# Reading an antibody interface with a MarR family regulator

The starting design was an antibody Fv that sat across a helical stretch near the N-terminus of its target, a MarR family transcriptional regulator from Methanobrevibacter, with its light chain reaching the target's C-terminal tail.

Target: MKIKPTEDEIWGNIGYIKISQSRYKTLKCLSSENLMPTEISKKTRLTPAQVSVALKDMKKKRIVRCMNEEAAKGRIYQCTDLGLRIIETLDETGFNPKD

Starting design: VH: EVQLVQSGPELKKPGASVKVSCKASGYDFTLYLINWVRQAPGQGLEWMGWIETDTGKPTYADDFKGRFVFSLDTSVSTAYLQISSLKAEDTAVYYCEREGYVDNWGQGTLVTVSS VL: DIQVTQSPSSLSASVGDRVTITCITSTDIGKLLNWYQQKPGKVPKLLISGASKLRPGVPSRFSGSGSGTDFTLTISSLQPEDVATYYCLQNYWTSFTFGQGTKVEIK

Here is the predicted structure of the unmutated complex.
């Protein structure tokens, strides 16, 4: 049974995602598919370091998760239910960050 | 229940410093930004900036770069606003705020700078 | 910087009147505009986020509309407890700007 994210968690993290292009682009990328950091870097044009920091930070907040924590290489990340709700909420506001 | 409780009013002379505290309770402090907002007497609201509570990284609006410093003590779930070299125009109520399903405001801290 | 022009600066209306307050931004901000209420001596309270999303616990007589550069807060039937100053906030990207405020009073 999935734990449903609360509205407070969703709305409370809108700002956290919106203020960082690295966090937003990484999360947006993961909202539609599960990806490795190198794939995210290519799709977003973020550096590998930017992607790594964004994934680490958002993972601590349970906005994303790693599907295969024990892997030394080829770690695959996915958007949590919270992460998906944050992106959906931002999309509803017409948020459109410029490169 | 999310609560933000700020330190009490301050009366200061020009050139002094002040440190306003904002103690959070009812949630995991490191998971949510803390915003700072100023309101001079009889005036509108001004967004001063925020601090990322997981890293301590502050971001300041342009008018607040310089004498205004945001900081944290995560061991007591507290955010701080420090203002140095106080000027009369710094007289205002200073609010801390956290985003959420409902917005959560501290009660405000009046800082009065008077010679 | 994104300029925000809020109007009127003040208004006086009777209980039951329809009240409208506008904010105009210097650039297209999508729907990234919030409306706040501040009653005398009280802390601000978020009424509407994302231009039109009514926040929990906010009476249904409040509504917001607009997209792009033109935004409106409407109180369909003004009540005595609505005496307050109302602010919009554009929160597009990392540059946040409050409107100047609209003081609403009862005649």
């Amino acid at each position: 049974m999935k734990i449903k994210p609360t509205e407070d968690e969703i709305w409370g993290n809108i700002g956290y995602i919106k203020i960082s292009q690295s966090r937003y682009k990484t999360l947006k990328c993961l909202s539609s598919e599960n990806l490795m950091p190198t794939e995210i870097s290519k799709k977003t044009r973020l550096t590998p370091a930017q992607v790594s920091v964004a994934l680490k930070d958002m993972k601590k907040k349970r906005i994303v998760r790693c599907m295969n924590e024990e892997a030394a290489k080829g770690r695959i990340y996915q958007c949590t239910d919270l992460g998906l709700r944050i992106i959906e909420t931002l999309d509803e506001t017409g948020f459109n960050p410029k490169d | 229940e999310v609560q933000l409780v700020q330190s009490g009013p301050e009366l200061k002379k020009p050139g002094a410093s002040v440190k306003v505290s904002c103690k959070a309770s009812g949630y995991d402090f490191t998971l949510y930004l803390i915003n700072w907002v100023r309101q001079a007497p009889g005036q509108g609201l001004e967004w001063m900036g925020w601090i990322e509570t997981d890293t301590g990284k502050p971001t300041y609006a342009d008018d607040f770069k310089g004498r205004f410093v945001f900081s944290l003590d995560t061991s007591v779930s507290t955010a701080y606003l420090q203002i140095s070299s106080l000027k009369a125009e710094d007289t205002a109520v200073y609010y801390c705020e956290r985003e959420g399903y409902v917005d959560n405001w501290g009660q405000g801290t009046l800082v009065t700078v008077s010679s | 910087d994104i300029q925000v022009t809020q109007s009127p600066s003040s208004l006086s209306a009777s209980v039951g009147d329809r009240v409208t307050i506008t904010c105009i931004t210097s650039t297209d901000i999508g729907k990234l505009l919030n409306w706040y209420q501040q009653k005398p001596g009280k802390v601000p309270k978020l009424l509407i986020s994302g231009a039109s999303k009514l926040r929990p616990g906010v009476p249904s007589r409040f509504s917001g509309s607009g997209s792009g550069t033109d935004f409106t807060l409407t109180i369909s039937s003004l009540q005595p407890e609505d005496v307050a100053t109302y602010y919009c906030l554009q929160n597009y990207w990392t540059s946040f700007t409050f409107g100047q405020g609209t003081k609403v009073e009862i005649k």

Every structure and every effect on binding described here was computed, not measured. Binder residues carry H: for the heavy chain or L: for the light chain, and target residues have no prefix. Numbering runs sequentially along each chain.

H:L33 lay against G15, Y16 and I19, while H:W50, H:E52 and L:T94 also gathered around I19. In CDR-H3, H:R98 formed a salt bridge with D8, and H:Y101 rested on E7 and D8. At the tail, L:K53 paired with E92, L:L32 met T93 and F95, and L:W93 spanned Q21, F95 and P97. Each trial was compared with the reference, the best design up to that point, which was initially this one.

## 1. H:L33A and L:K53T

Together, H:L33A and L:K53T greatly reduced predicted binding. Alanine in CDR-H1 gave up the leucine's packing against G15, Y16 and I19. Threonine in CDR-L2 lost the salt bridge to E92 and only grazed W11. Either loss could have mattered, and the trial did not separate them.

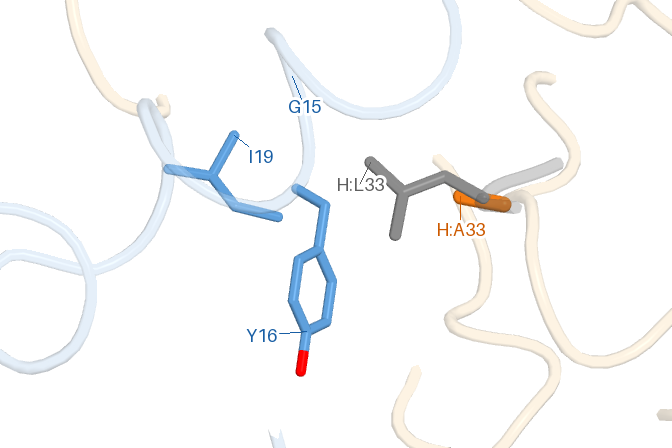
H:L33A beside G15, Y16 and I19, with the old side chain gray, the new one orange and target residues blue. The close-ups each come from a single predicted structure, whose polar contacts are dashed; the text follows the consensus of the predictions, so the two can differ.

## 2. H:Y32R

H:Y32R ranked lower than the reference. Tyrosine had rested on G12; arginine kept that contact and added a salt bridge to D8 and a hydrogen bond to its backbone. Elsewhere, H:E99 lost its hydrogen bond to the G15 backbone, which may have offset the local gains.

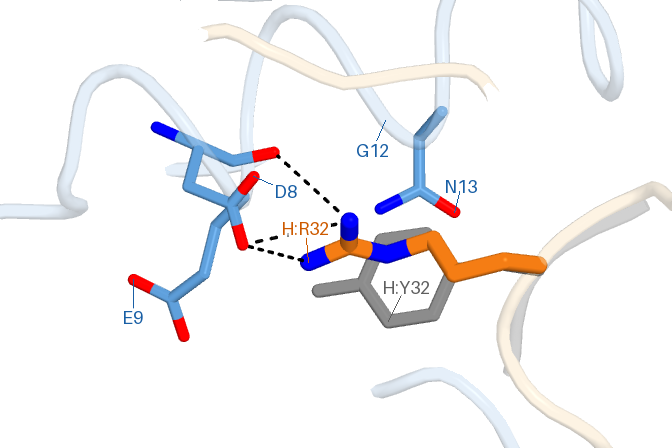
H:Y32R with D8, E9, G12 and N13.

## 3. H:T30S and H:Y101K

The pair H:T30S and H:Y101K came out far ahead in the prediction and became the reference. H:S30 lost the threonine's faint contact with K61, and H:K101 lay against W11 instead of E7 and D8.

The whole pose shifted. D8 lost its salt bridge with H:R98 but gained hydrogen bonds with H:Y32 and the H:D28 backbone, plus packing from H:L31. Hydrogen bonds from H:L31 to K61 and H:E99 to G15 disappeared. The new seating may explain the gain, but neither edit can be credited alone.

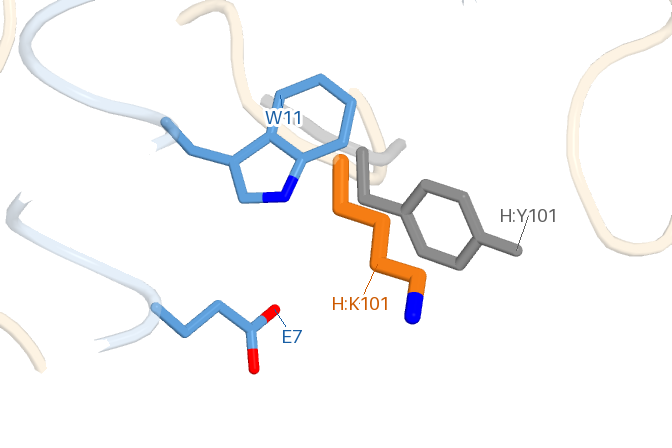
H:Y101K near E7 and W11, with the old binder laid onto the new pose.

## 4. H:K101F

H:K101F was inferior to the new reference by the score. Both side chains lay against W11, but phenylalanine lacked a positive charge, which plausibly suited nearby E7. The H:D28 hydrogen bond to D8 also went, although L:D28 gained a salt bridge with K98.

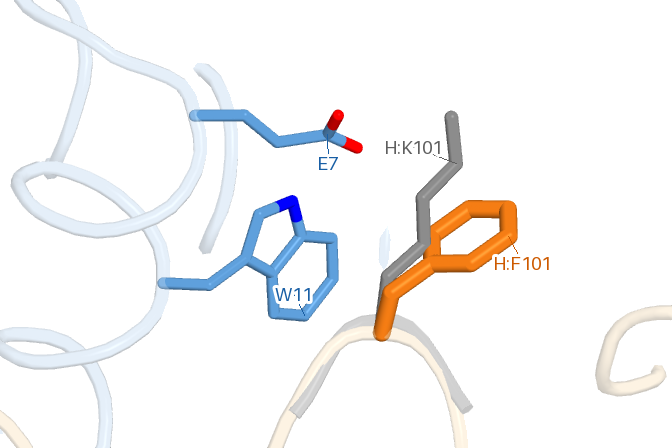
H:K101F beside E7 and W11.

## 5. H:E99V

With H:E99V, predicted binding was sharply reduced. In the reference, this CDR-H3 glutamate formed a salt bridge with K18, whereas the short, uncharged valine merely brushed W11. Losing the charge pair probably mattered, though other contacts also went, including H:E52 against I19.

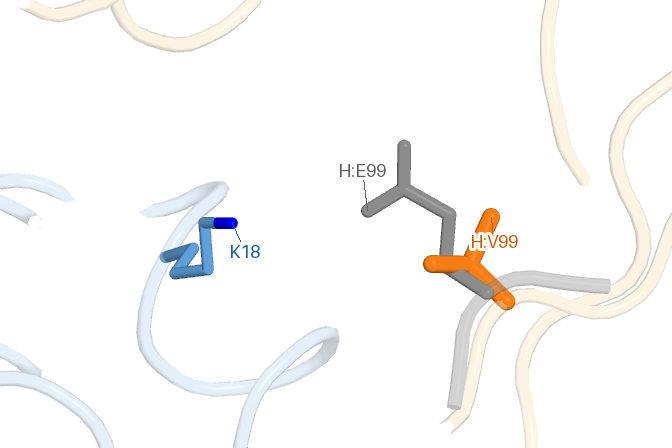
H:E99V next to K18.

## 6. H:Y32L

H:Y32L ranked far lower. The tyrosine had hydrogen-bonded to D8 while lying against D8, W11 and G12, and leucine retained only G12. Since arginine had also fallen behind in the earlier pose, the site appeared to favor a broad ring with a polar tip.

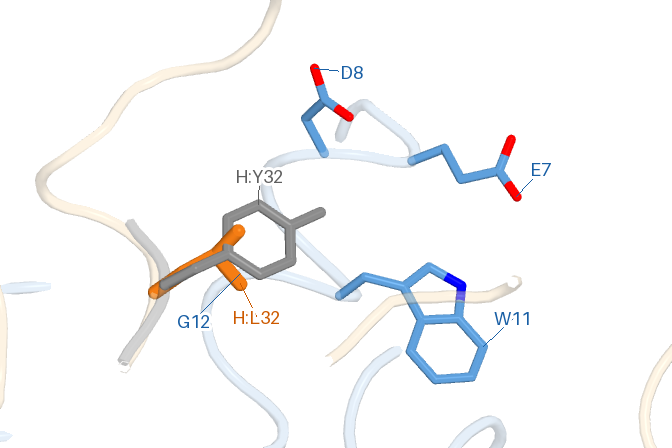
H:Y32L among E7, D8, W11 and G12.

## 7. H:L33V

H:L33V came out behind in the prediction. Leucine had sat against G15 and I19, but valine only skimmed these residues and Y16. Both side chains are hydrophobic, so the likely difference was reach: glycine leaves a low spot on a helix that a short partner may not fill.

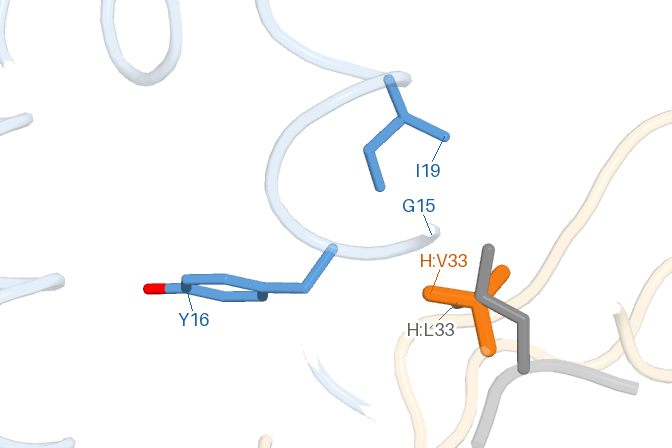
H:L33V facing G15, Y16 and I19.

## 8. H:E52F and L:W93Q

Combining H:E52F with L:W93Q gave a design far inferior by the score. H:E52 had touched I19, and L:W93 had contacted K18, S20, Q21, Y24, F95 and P97. The variant could not be placed reliably on the target, leaving no new contacts to interpret and no way to divide the blame.

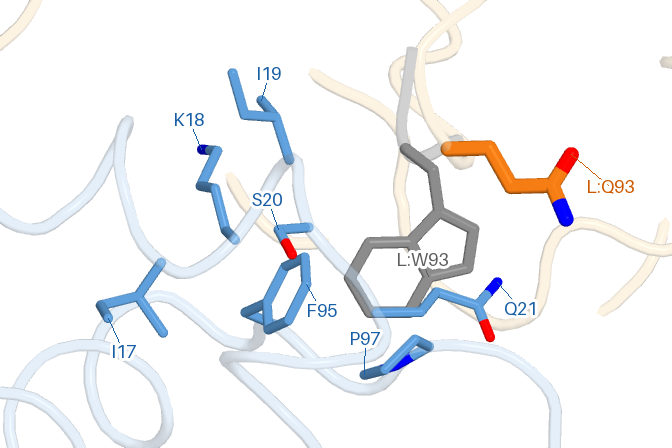
The L:W93Q site with K18, S20, Q21, F95 and P97.

## 9. L:G30T and L:S49D

Predicted binding was reduced by L:G30T with L:S49D. Threonine pressed against P97 and K98, which glycine had hardly reached, while aspartate lost the framework serine's hydrogen bond to the T93 backbone. The backbone hydrogen bond between L:K31 and N96 also vanished. The added packing apparently did not repay these losses, though neither edit was isolated.

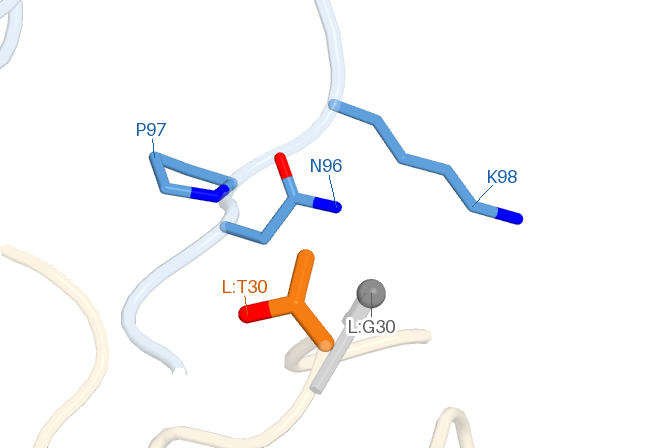
L:G30T alongside N96, P97 and K98.

## 10. H:L33F and H:K101T

The variant carrying H:L33F and H:K101T fell far behind in the prediction. Leucine had met G15 and I19, and lysine had met W11, but no dependable pose emerged for their replacements. Crowding by phenylalanine and the shorter reach of threonine were both possible causes.

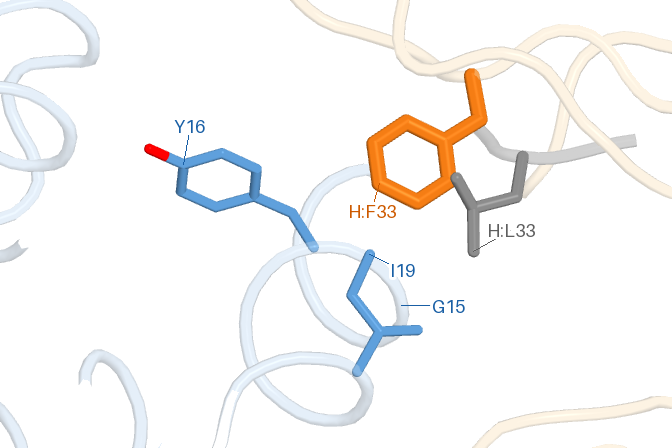
The H:L33F site with G15, Y16 and I19.

## 11. H:Y27S

H:Y27S ranked far below the reference. The tyrosine had made only glancing contact with D8, yet the serine variant had no trustworthy placement. Target contacts did not explain this. An aromatic residue here often supports the fold of CDR-H1, so the effect may have been indirect.

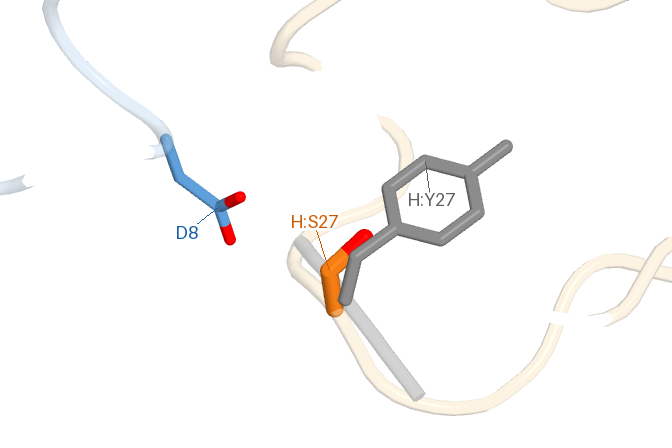
H:Y27S near D8, with the variant laid onto the reference pose.

## 12. L:N91D

L:N91D left predicted binding essentially unchanged and was not kept. Asparagine had no lasting target contact in the reference, and aspartate just reached K18 without forming a salt bridge. L:K31 and L:L32 lost their contacts with N96 at no evident net cost.

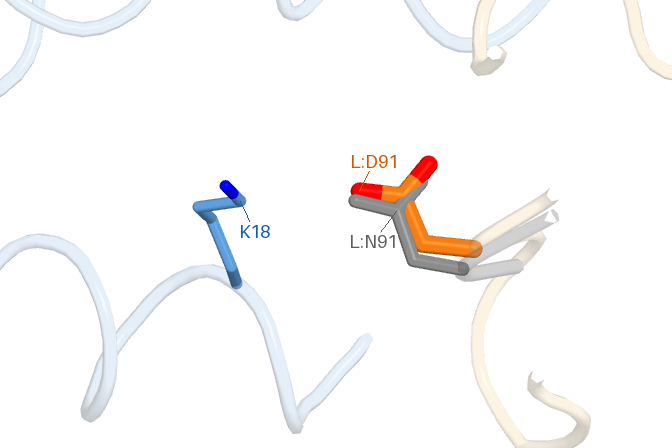
L:N91D next to K18.

## 13. H:G100Y and L:N91D

Pairing H:G100Y with L:N91D greatly reduced predicted binding. The glycine had lightly touched W11, and the variant's pose was too uncertain to read. Because L:N91D alone had been neutral, H:G100Y was the likely cause. Tyrosine may have lacked room, or CDR-H3 may have needed glycine's backbone freedom.

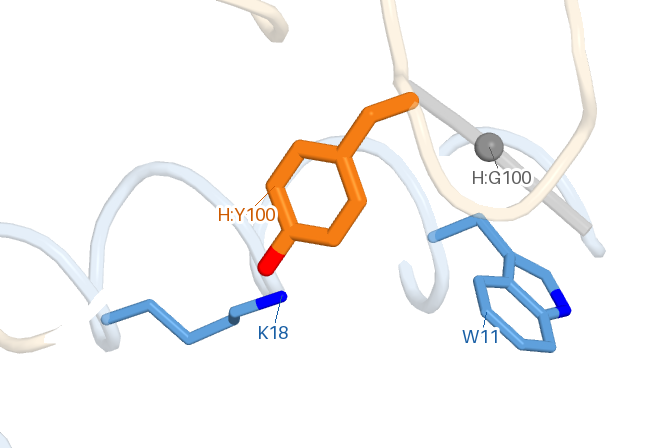
H:G100Y near W11 and K18, with the variant laid onto the reference pose.

## 14. L:G30I

By the score, L:G30I was inferior. Like threonine in trial 9, isoleucine added packing against P97 and K98, while neighboring L:K31 lost its backbone hydrogen bond with N96. Glycine may have let CDR-L1 fit the tail more closely, although trial 12 showed that losing this bond need not be costly.

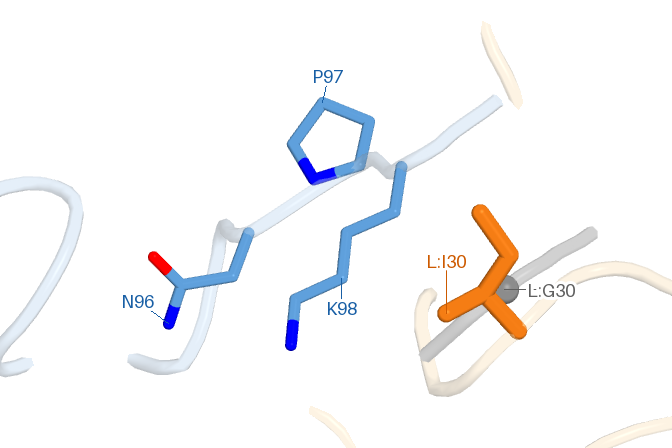
L:G30I alongside N96, P97 and K98.

## 15. L:W93H

L:W93H came out far behind in the prediction. Histidine made a hydrogen bond to Q21 but gave up the tryptophan's broad packing, from K18, S20, Q21 and Y24 across to F95 and P97. The smaller, more polar ring probably could not bridge these two parts of the target.

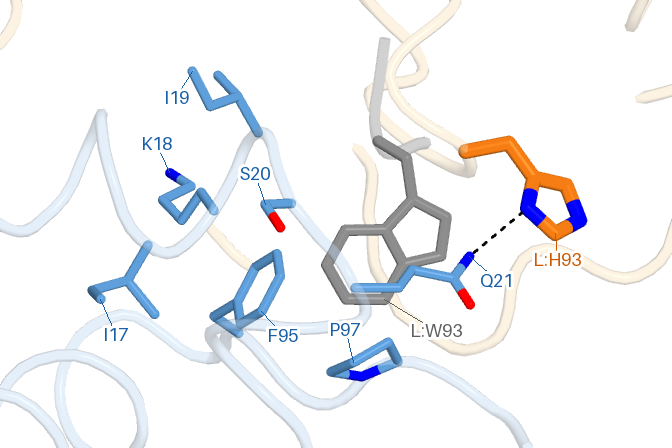
L:W93H among K18, S20, Q21, F95 and P97.

## 16. L:W93Q

On its own, L:W93Q ranked lower. Of the tryptophan's partners, glutamine kept only Q21, again suggesting a need for a large nonpolar surface. The contacts did not explain why it cost less than histidine. The steeper drop in trial 8 implied that H:E52F had added harm there.

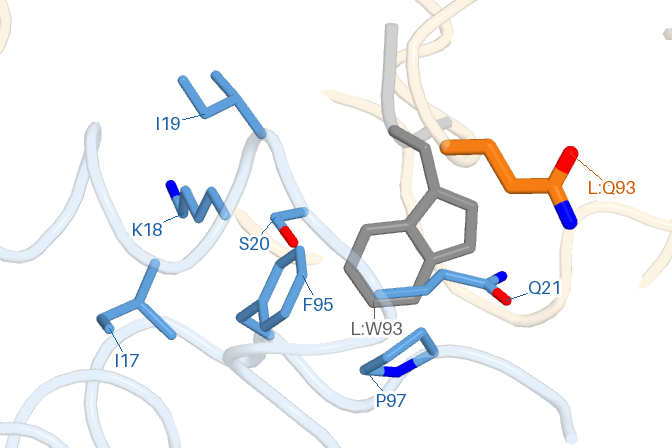
L:W93Q among K18, S20, Q21, F95 and P97.

## 17. L:Y92S

L:Y92S improved predicted binding and was carried into the reference. The CDR-L3 tyrosine had leaned on K98, whereas serine made no persistent target contact, so the contacts did not account for the gain. A smaller residue may have eased the loop's fit beside L:W93.

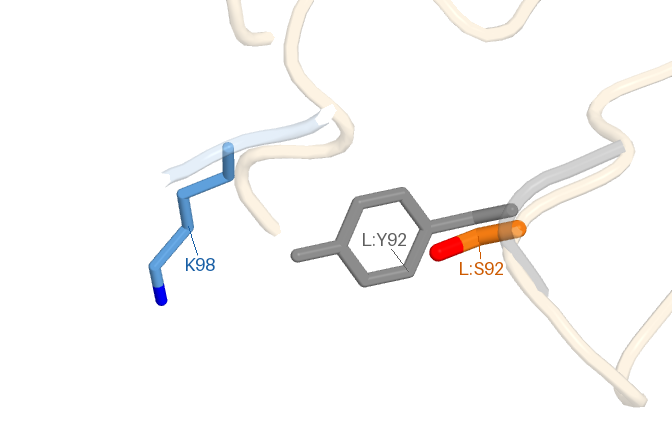
L:Y92S next to K98.

## 18. L:L32Y

Against this reference, L:L32Y ranked far lower. Leucine had fitted along F95, N96 and P97; tyrosine kept F95 but traded the others for K18. The hydrogen bonds from L:S49 to T93 and H:D28 to D8 were lost, although H:E52 gained a salt bridge with R23. The larger ring may have disturbed the fit along the tail.

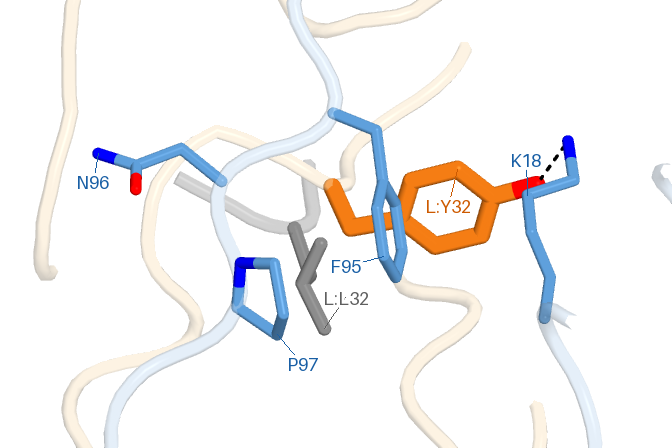
L:L32Y with K18, F95, N96 and P97.

## The final design and what the target favored

The best design came from trial 17 and carried H:T30S, H:Y101K and L:Y92S. It ranked far above the start, and its interface was predicted with confidence.

Final design: VH: EVQLVQSGPELKKPGASVKVSCKASGYDFSLYLINWVRQAPGQGLEWMGWIETDTGKPTYADDFKGRFVFSLDTSVSTAYLQISSLKAEDTAVYYCEREGKVDNWGQGTLVTVSS VL: DIQVTQSPSSLSASVGDRVTITCITSTDIGKLLNWYQQKPGKVPKLLISGASKLRPGVPSRFSGSGSGTDFTLTISSLQPEDVATYYCLQNSWTSFTFGQGTKVEIK

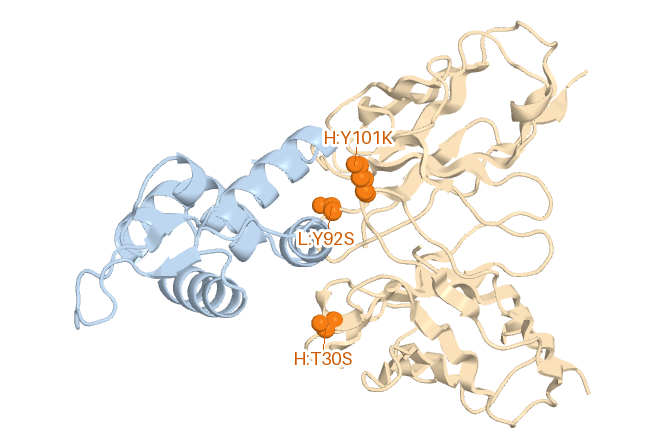
The final complex, with the target pale blue, the binder pale orange and side chains that differ from the start as orange spheres.

Along the target's helical face, the predictions favored tyrosine at H:32 for D8, W11 and G12, and leucine at H:33 for G15 and I19, with H:W50 and H:E52 also against I19. Complementary charges bordered this patch: H:E99 paired with K18, H:D54 with K61, and H:K101 with E7 while lying against W11.

Toward the tail, they favored tryptophan at L:93 to span helix and tail, and leucine at L:32 along F95 to P97. Small residues suited the surroundings: glycine at L:30, serine at L:92, and L:S49 hydrogen-bonded to the T93 backbone.

The predictions disfavored shrinking H:Y27, H:Y32, H:L33 or L:W93, replacing the charge at H:99 or H:101 with a hydrophobic group, and adding bulk at L:30, L:32 or, probably, H:100.